# Fitting a minibinder to a GAF domain protein

A tryptophan sits on a helix of our target, a GAF domain-containing protein from *Saccharopolyspora*, offering a broad ring for a partner to lean on. Acidic side chains lie nearby, and the site extends to a loop bearing lysine, arginine, proline and histidine.

The target sequence: MWFDKTKEEIPQTMESMARAIHVERTLPNILARITSLAVELVPSCHYSGVLLVFEKEVVTAMASSTLVVETNHLQGQLKEGPCFDAAWEETSYRVVDMRTEKRWPHFIPGARQLGVGSMIGYQLYAEQDGIAALDLYSTQPYGFTSLCEQYGRILASHAAVALNCSSTEQIAELAR

The starting 64-residue minibinder: MITLKEANELIKEENKKAAEKGLPAIPPFDAELLKNRKYIYIGENRYEVDPETGLLTPIEFIKL

Predicted starting complex, target first:
């Protein structure tokens, strides 16, 4: 799908995203739509997914590619990473350039070998039954501008609402 | 409160458990690596890093 930025503004893109997401009826389908929209609409976003920590284990609740599964697995094994930390720390983290990032010294080398150049993790959910983050990945350093970050935050807010409106059993089903 | 040395001993203990399950080891921290972290996670515990002293204060995890 092609978007011409000269024909759309952020409010119009927000409305489009909301309409596309609202059609979905189940939590997995909502998250699948959100990660798909991240790859389609966020410039330079090449992969997206949802990291979930459930019963003390990191699982991939949704993934646009196997790279997402691999980076979530790495973060879970290390107990370290932008998405892992964002989920636990009730915040978001942006890695502008994996080549110079110092905050996650055990994660970064592995992520670079997997081809990650930049990434953003957004907290989605932090309750007694689980914690979750939305992951955006670019293969390019400096892949995410401030506009990209705004689009990612809109998508994260939709995912957060979906998770917060879900039962513990629905959250548990994502961990299957 | 624990020191970096004590934290690395806890990491070492977690690595013994990981090895029994065939899982990879978590590398230790040194003082330079620790300066860039607000929190570190060892086992089921989160530790807040004091930026001035490098001392680590355990914080109760949200139960999951």
């Amino acid at each position: 799908m092609w978007f011409d930025k000269t024909k759309e503004e952020i409010p119009q893109t927000m409305e489009s995203m909301a309409r596309a997401i609202h059609v979905e009826r189940t939590l997995p389908n909502i998250l699948a739509r959100i990660t798909s929209l991240a790859v389609e609409l966020v410039p330079s976003c090449h992969y997206s997914g949802v990291l979930l920590v459930f019963e003390k284990e990191v699982v991939t609740a949704m993934a646009s590619s196997t790279l997402v599964v691999e980076t979530n697995h790495l973060q879970g094994q290390l107990k370290e990473g932008p998405c892992f930390d964002a989920a636990w720390e009730e915040t978001s983290y942006r890695v502008v350039d994996m080549r110079t990032e110092k905050r996650w010294p055990h994660f970064i080398p592995g992520a670079r070998q997997l081809g990650v150049g930049s990434m953003i993790g957004y907290q989605l959910y932090a309750e007694q039954d689980g914690i979750a983050a939305l992951d955006l990945y670019s293969t390019q350093p400096y892949g995410f501008t401030s506009l990209c970050e705004q689009y990612g935050r809109i998508l994260a807010s939709h995912a957060a609402v979906a998770l917060n409106c879900s039962s513990t059993e629905q959250i548990a089903e994502l961990a299957r | 409160m624990i020191t970096l040395k004590e934290a690395n001993e806890l990491i070492k203990e977690e690595n013994k458990k990981a090895a029994e399950k065939g899982l990879p080891a978590i590398p230790p921290f040194d003082a330079e690596l620790l300066k860039n972290r607000k929190y570190i996670y060892i086992g089921e515990n989160r530790y807040e890093v004091d930026p001035e002293t490098g001392l680590l204060t355990p914080i109760e995890f949200i139960k999951l």

All structures and outcomes here are computed predictions, and real binding may differ.

At the start, binder residues 24 to 37 run past the target's Gln77, Leu78 and Lys102–His106 loop, while later residues gather around the tryptophan, Trp88. Each mutant makes two swaps in the best binder so far, called the reference.

## 1. What do Y39K and I62M do?

The binder's Tyr39 rests against target Glu89, while Ile62 only grazes target Trp88, Glu127 and Gln128. The mutant ranks worse than the start and has no reliable pose. Lysine might seem a natural partner for glutamate, but the lost ring could matter more.

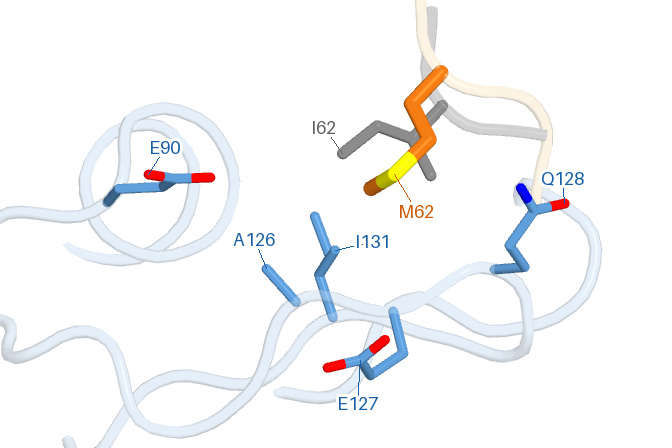
I62M near target Glu90, Ala126, Glu127, Gln128 and Ile131, with the old side chain gray, the new one orange and target residues blue. Only one of the repeated predictions is pictured each time, with dashes for its possible hydrogen bonds; a bond that most other predictions lack is treated as absent in the text.

## 2. How do Y39L and Y41A fare?

Both tyrosines meet target Glu89, Tyr41 through a hydrogen bond, and Tyr41 also lies against target Phe84 and Trp88. Predicted binding is worse, and the binder's placement is uncertain. Alanine probably leaves those aromatic rings uncovered, though either swap could be responsible.

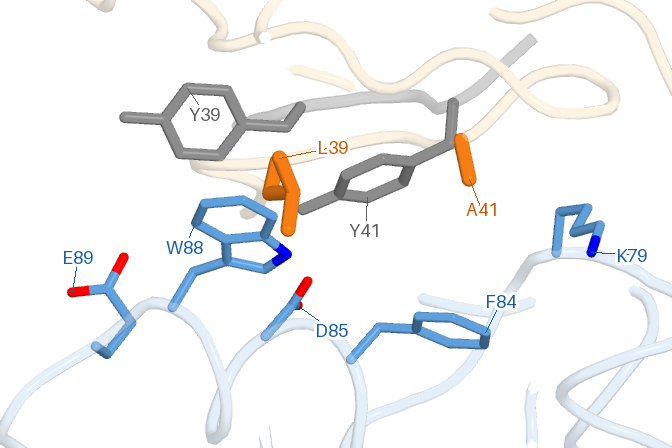
Y41A and Y39L beside target Phe84, Asp85, Trp88 and Glu89.

## 3. What about I26Y and L64N?

Ile26 touches target Leu78, and Leu64 nestles among target Val53, Trp88, Gly130 and Ile131. This pair ranks worse. No dependable pose emerges, but polar asparagine seems a poor match for a largely greasy patch.

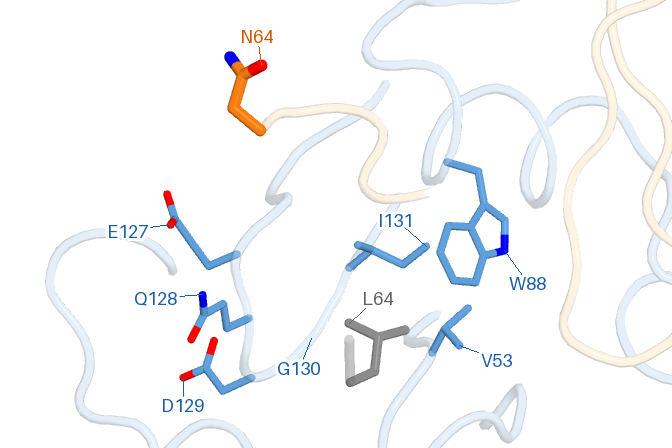
L64N, overlaid on the earlier pose, near target Val53, Trp88, Gly130 and Ile131.

## 4. What happens with I62K and K63S?

Ile62 and Lys63 brush target Glu127 and Gln128, and Ile62 also skims Trp88. The mutant is predicted to bind more weakly and cannot be placed with confidence. Such faint contacts do not explain the loss.

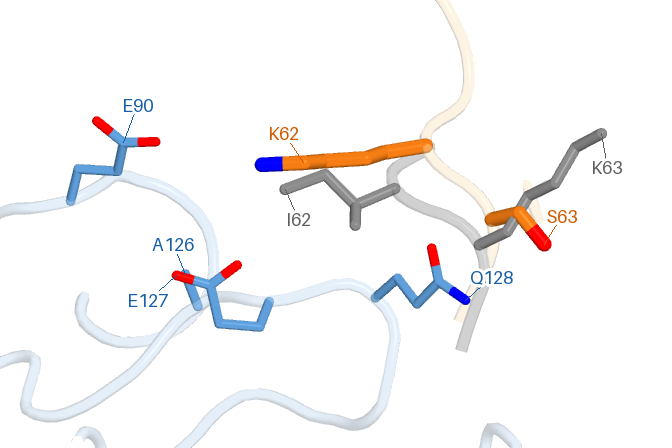
I62K and K63S beside target Glu90, Ala126, Glu127 and Gln128.

## 5. What do L33Q and N36Y change?

On the binder's second helix, Leu33 touches target Pro105, and Asn36 meets target Lys102 and Arg103. The modelled interface improves greatly, and this mutant replaces the start as the reference.

Gln33 and Tyr36 keep the same partners, while binder Phe29 gains a contact with target Pro105. A tyrosine ring may offer more surface to the long, positively charged lysine and arginine, and glutamine may suit a partly exposed spot. Neither swap can be credited alone.

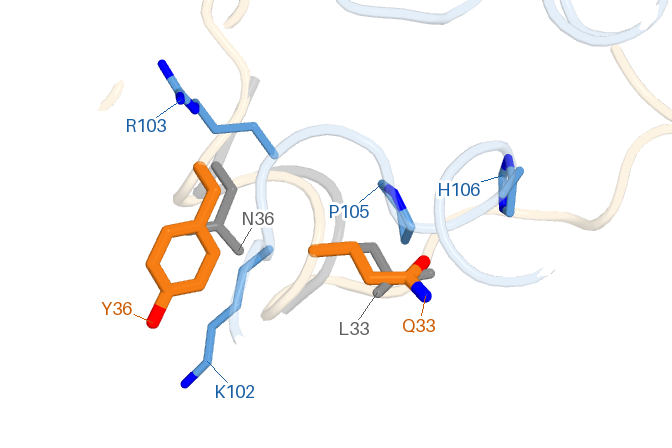
N36Y and L33Q against target Lys102, Arg103, Pro105 and His106.

## 6. Where do F29L and L64H lead?

Phe29 now sits against target Pro105 and His106, and Leu64 against the patch around target Ile131. The mutant ranks far below the new reference, with no trustworthy pose. Leucine may fit less snugly than a flat ring, and histidine brings polarity to a greasy spot.

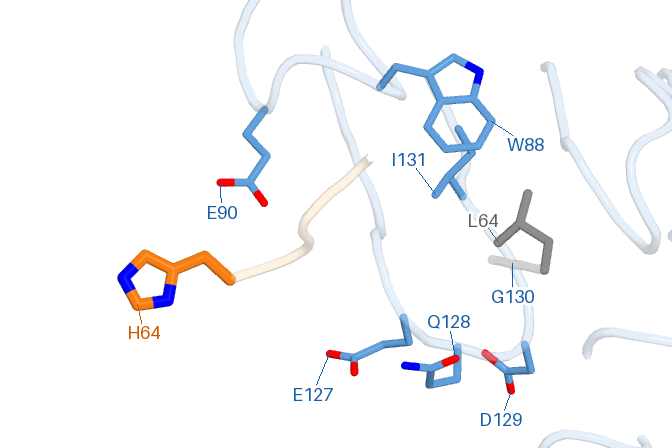
L64H, overlaid on the earlier pose, near target Trp88, Gly130 and Ile131.

## 7. How do R37H and E44R compare?

Arg37 forms a salt bridge with target Asp85 and lies along target Arg103, hydrogen-bonding to its backbone. Glu44 pairs with target Lys56. Predicted binding is much weaker, and the pose is unresolved. Both charge pairs are probably lost, since histidine is short and mostly neutral, and arginine would repel lysine.

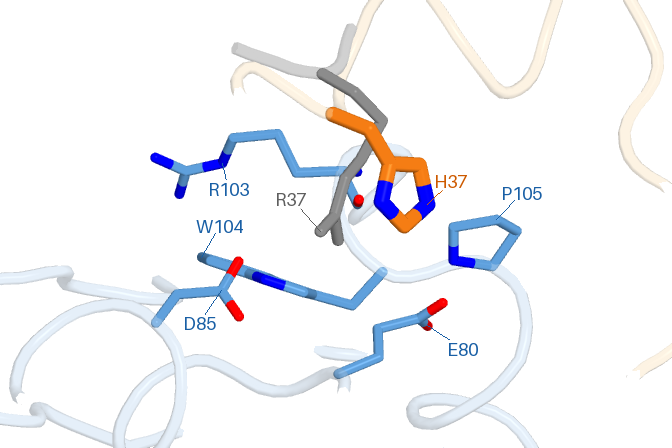
R37H, overlaid on the earlier pose, near target Glu80, Asp85 and Arg103.

## 8. What follows from R46W and K63R?

Arg46 donates a hydrogen bond to the backbone of target Trp88, while Lys63 scarcely reaches target Gln128. The modelled interface deteriorates sharply, leaving no settled pose. A bulky tryptophan may be unable to reproduce that backbone bond.

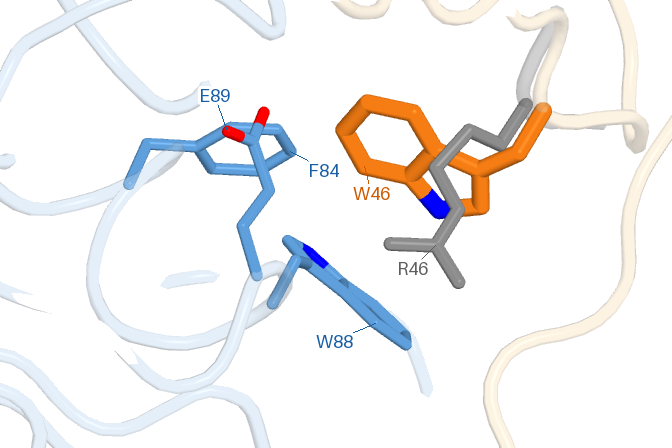
R46W, overlaid on the earlier pose, near target Phe84, Trp88 and Glu89.

## 9. What do P24A and F29M do?

Pro24 contacts target Gln77, and Phe29 covers target Pro105 and His106. This mutant ranks far worse and finds no convincing placement. Losing proline may loosen the binder's loop, and flexible methionine may be a poor substitute for a ring.

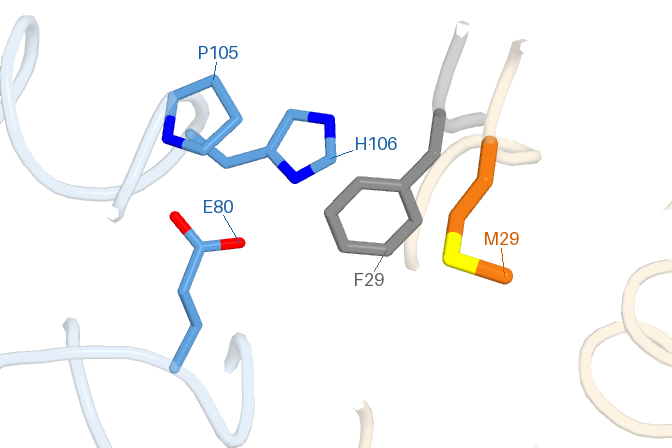
F29M beside target Glu80, Pro105 and His106.

## 10. How do I26L and Y41E fare?

Ile26 leans on target Leu78, and Tyr41 on target Phe84, Trp88 and Glu89. The mutant is predicted to bind far worse. Its pose is uncertain, but glutamate would remove the ring and put a negative charge beside Glu89.

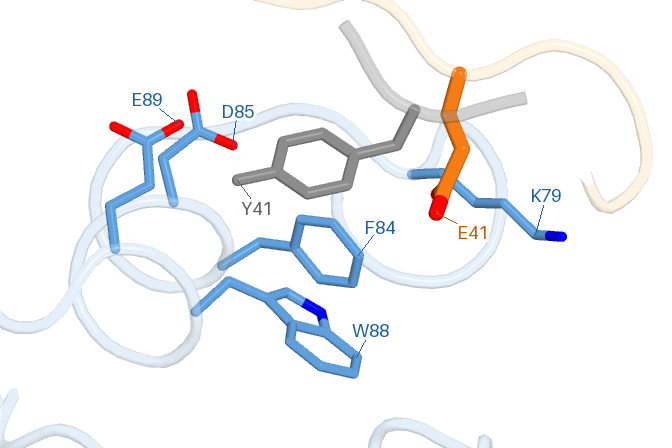
Y41E among target Phe84, Asp85, Trp88 and Glu89.

## 11. What if F29M comes with F61E?

Phe29 touches target Pro105 and His106, whereas Phe61 has no consistent partner in this reference. The ranking falls steeply, with no reliable pose. A second loss involving methionine suggests that the ring at 29 matters, although F29M never appears alone.

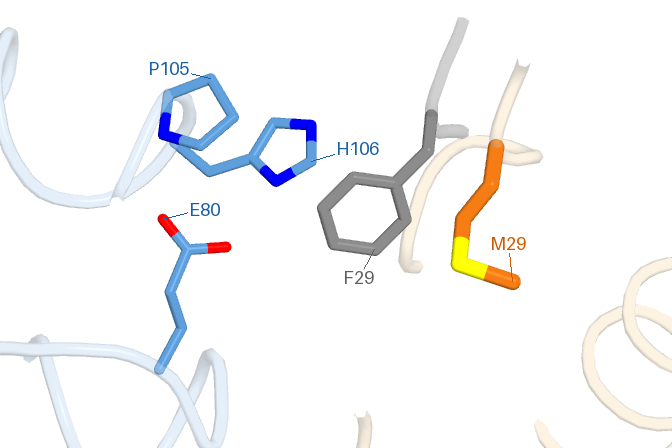
F29M with target Glu80, Pro105 and His106.

## 12. What happens with R37P and Y41K?

Arg37 links target Asp85 and Arg103, while Tyr41 spans target Phe84, Trp88 and Glu89. Expected binding is far weaker, and the placement is unclear. Proline cannot supply arginine's charge or hydrogen bonds, and lysine probably covers the aromatic patch poorly.

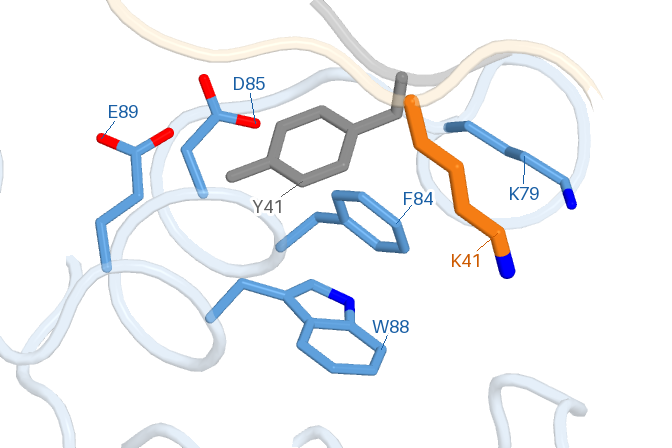
Y41K, overlaid on the earlier pose, near target Phe84, Trp88 and Glu89.

## 13. What about Y36D and E44L?

Tyr36 lies against target Lys102 and Arg103, and Glu44 makes a salt bridge with target Lys56. The mutant ranks much worse, without a dependable pose. Any attraction between aspartate and the basic loop apparently fails to offset losing both the ring and the bridge.

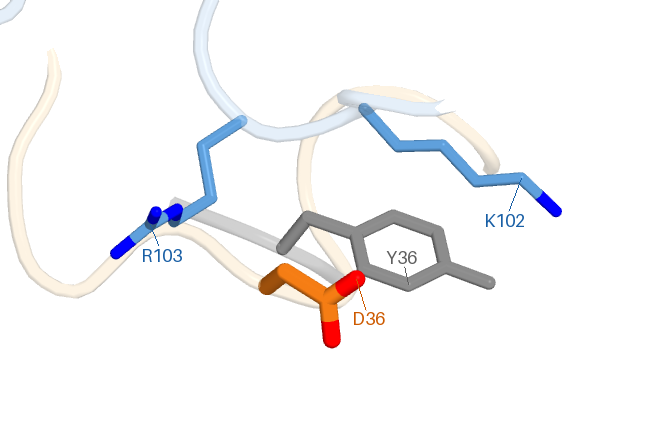
Y36D, overlaid on the earlier pose, near target Lys102 and Arg103.

## 14. What do Y36T and R37M change?

Tyr36 and Arg37 both contact target Arg103, and they also reach its Lys102 and Asp85, respectively. The modelled interface deteriorates greatly, and no clear pose remains. Threonine likely offers too little surface, while methionine has length but no charge.

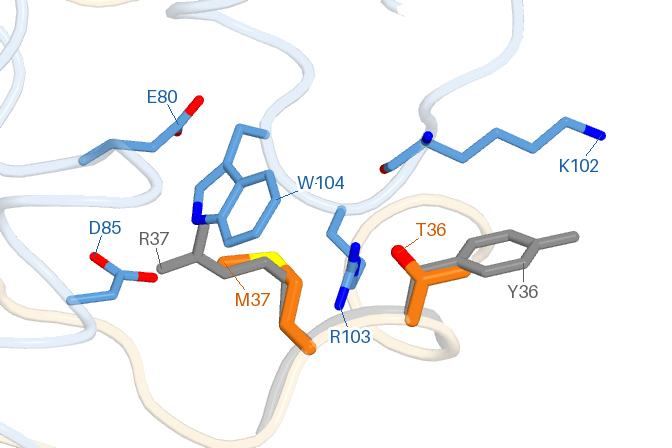
R37M and Y36T, overlaid on the earlier pose, near target Asp85, Lys102 and Arg103.

## 15. What if R37H comes with F61Y?

Arg37 pairs with target Asp85, while Phe61 lacks a steady contact. Predicted binding is far worse, with the pose in doubt. Because F61Y is a mild swap, suspicion falls mainly on the missing arginine.

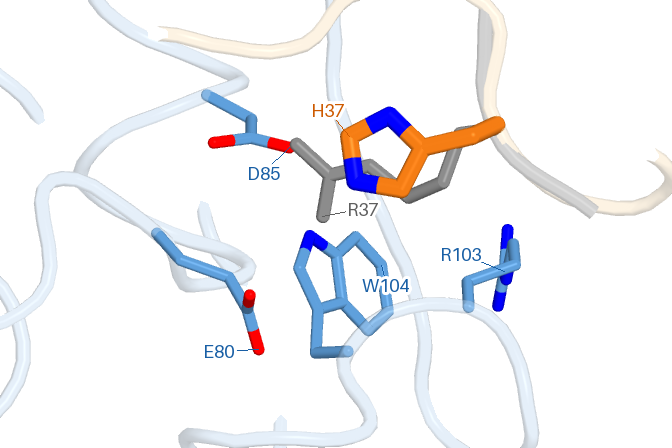
R37H, overlaid on the earlier pose, beside target Glu80, Asp85, Arg103 and Trp104.

## 16. Where do F29Y and E44D lead?

Phe29 rests on target Pro105 and His106, and Glu44 pairs with target Lys56. The mutant is predicted to bind more tightly and becomes the reference.

Tyr29 keeps both contacts and adds a hydrogen bond to target Glu80. Asp44 preserves the salt bridge, while binder Leu64 loses its contact with target Ile131. Adding a hydroxyl while keeping the ring plausibly explains the gain, though the shorter acid may contribute.

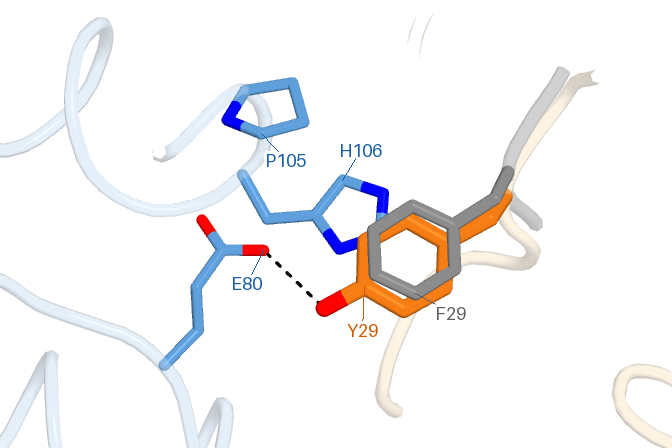
F29Y beside target Glu80, Pro105 and His106.

## 17. How do R46F and L64A compare?

Arg46 hydrogen-bonds to the backbone of target Trp88, and Leu64 now only grazes target Gln128. The mutant ranks worse, so the reference stands.

Phe46 settles against target Phe84 and Trp88, and Ala64 still brushes Gln128. Binder Phe61 picks up target Glu89, and binder Ile62 picks up target Ala126 and Ile131. However, the backbone bond disappears, and binder Tyr41 loses its Trp88 contact and its hydrogen bond to Glu89. The new ring may displace a more useful one.

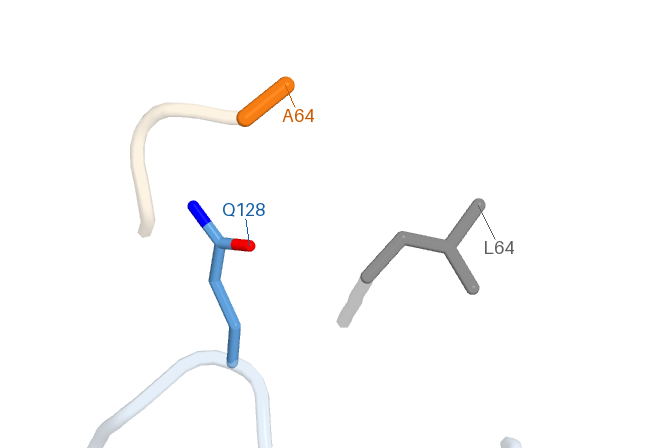
L64A near target Gln128, with the old binder overlaid on the new pose.

## What does this target want?

The best design is mutant 16, which carries F29Y, L33Q, N36Y and E44D and ranks far better than the start.

Its sequence: MITLKEANELIKEENKKAAEKGLPAIPPYDAEQLKYRKYIYIGDNRYEVDPETGLLTPIEFIKL

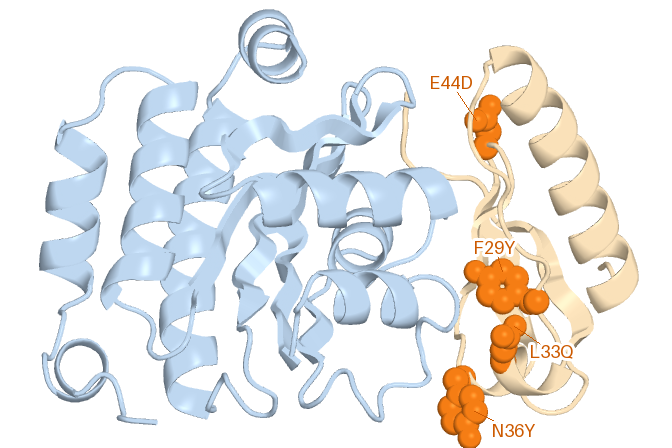
The final complex, with the target pale blue, the binder pale orange and side chains that differ from the start as orange spheres.

Because the swaps come in pairs, lessons about single positions are inferences. Along the target's Lys102–His106 loop, the predictions favor tyrosines at binder positions 29 and 36, the first also reaching target Glu80, alongside glutamine at 33. Around target Trp88 and Glu89, they favor keeping the binder's Tyr39 and Tyr41, with Arg46 bonding to the target backbone.

They also favor matched charges, with arginine at 37 for target Asp85 and an acid at 44 for target Lys56. The binder's Pro24 and Ile26 remain as nonpolar contacts for target Gln77 and Leu78.

The predictions argue against removing the rings at 29, 36, 39 and 41, breaking either salt bridge, or adding greasy contacts at the expense of existing hydrogen bonds.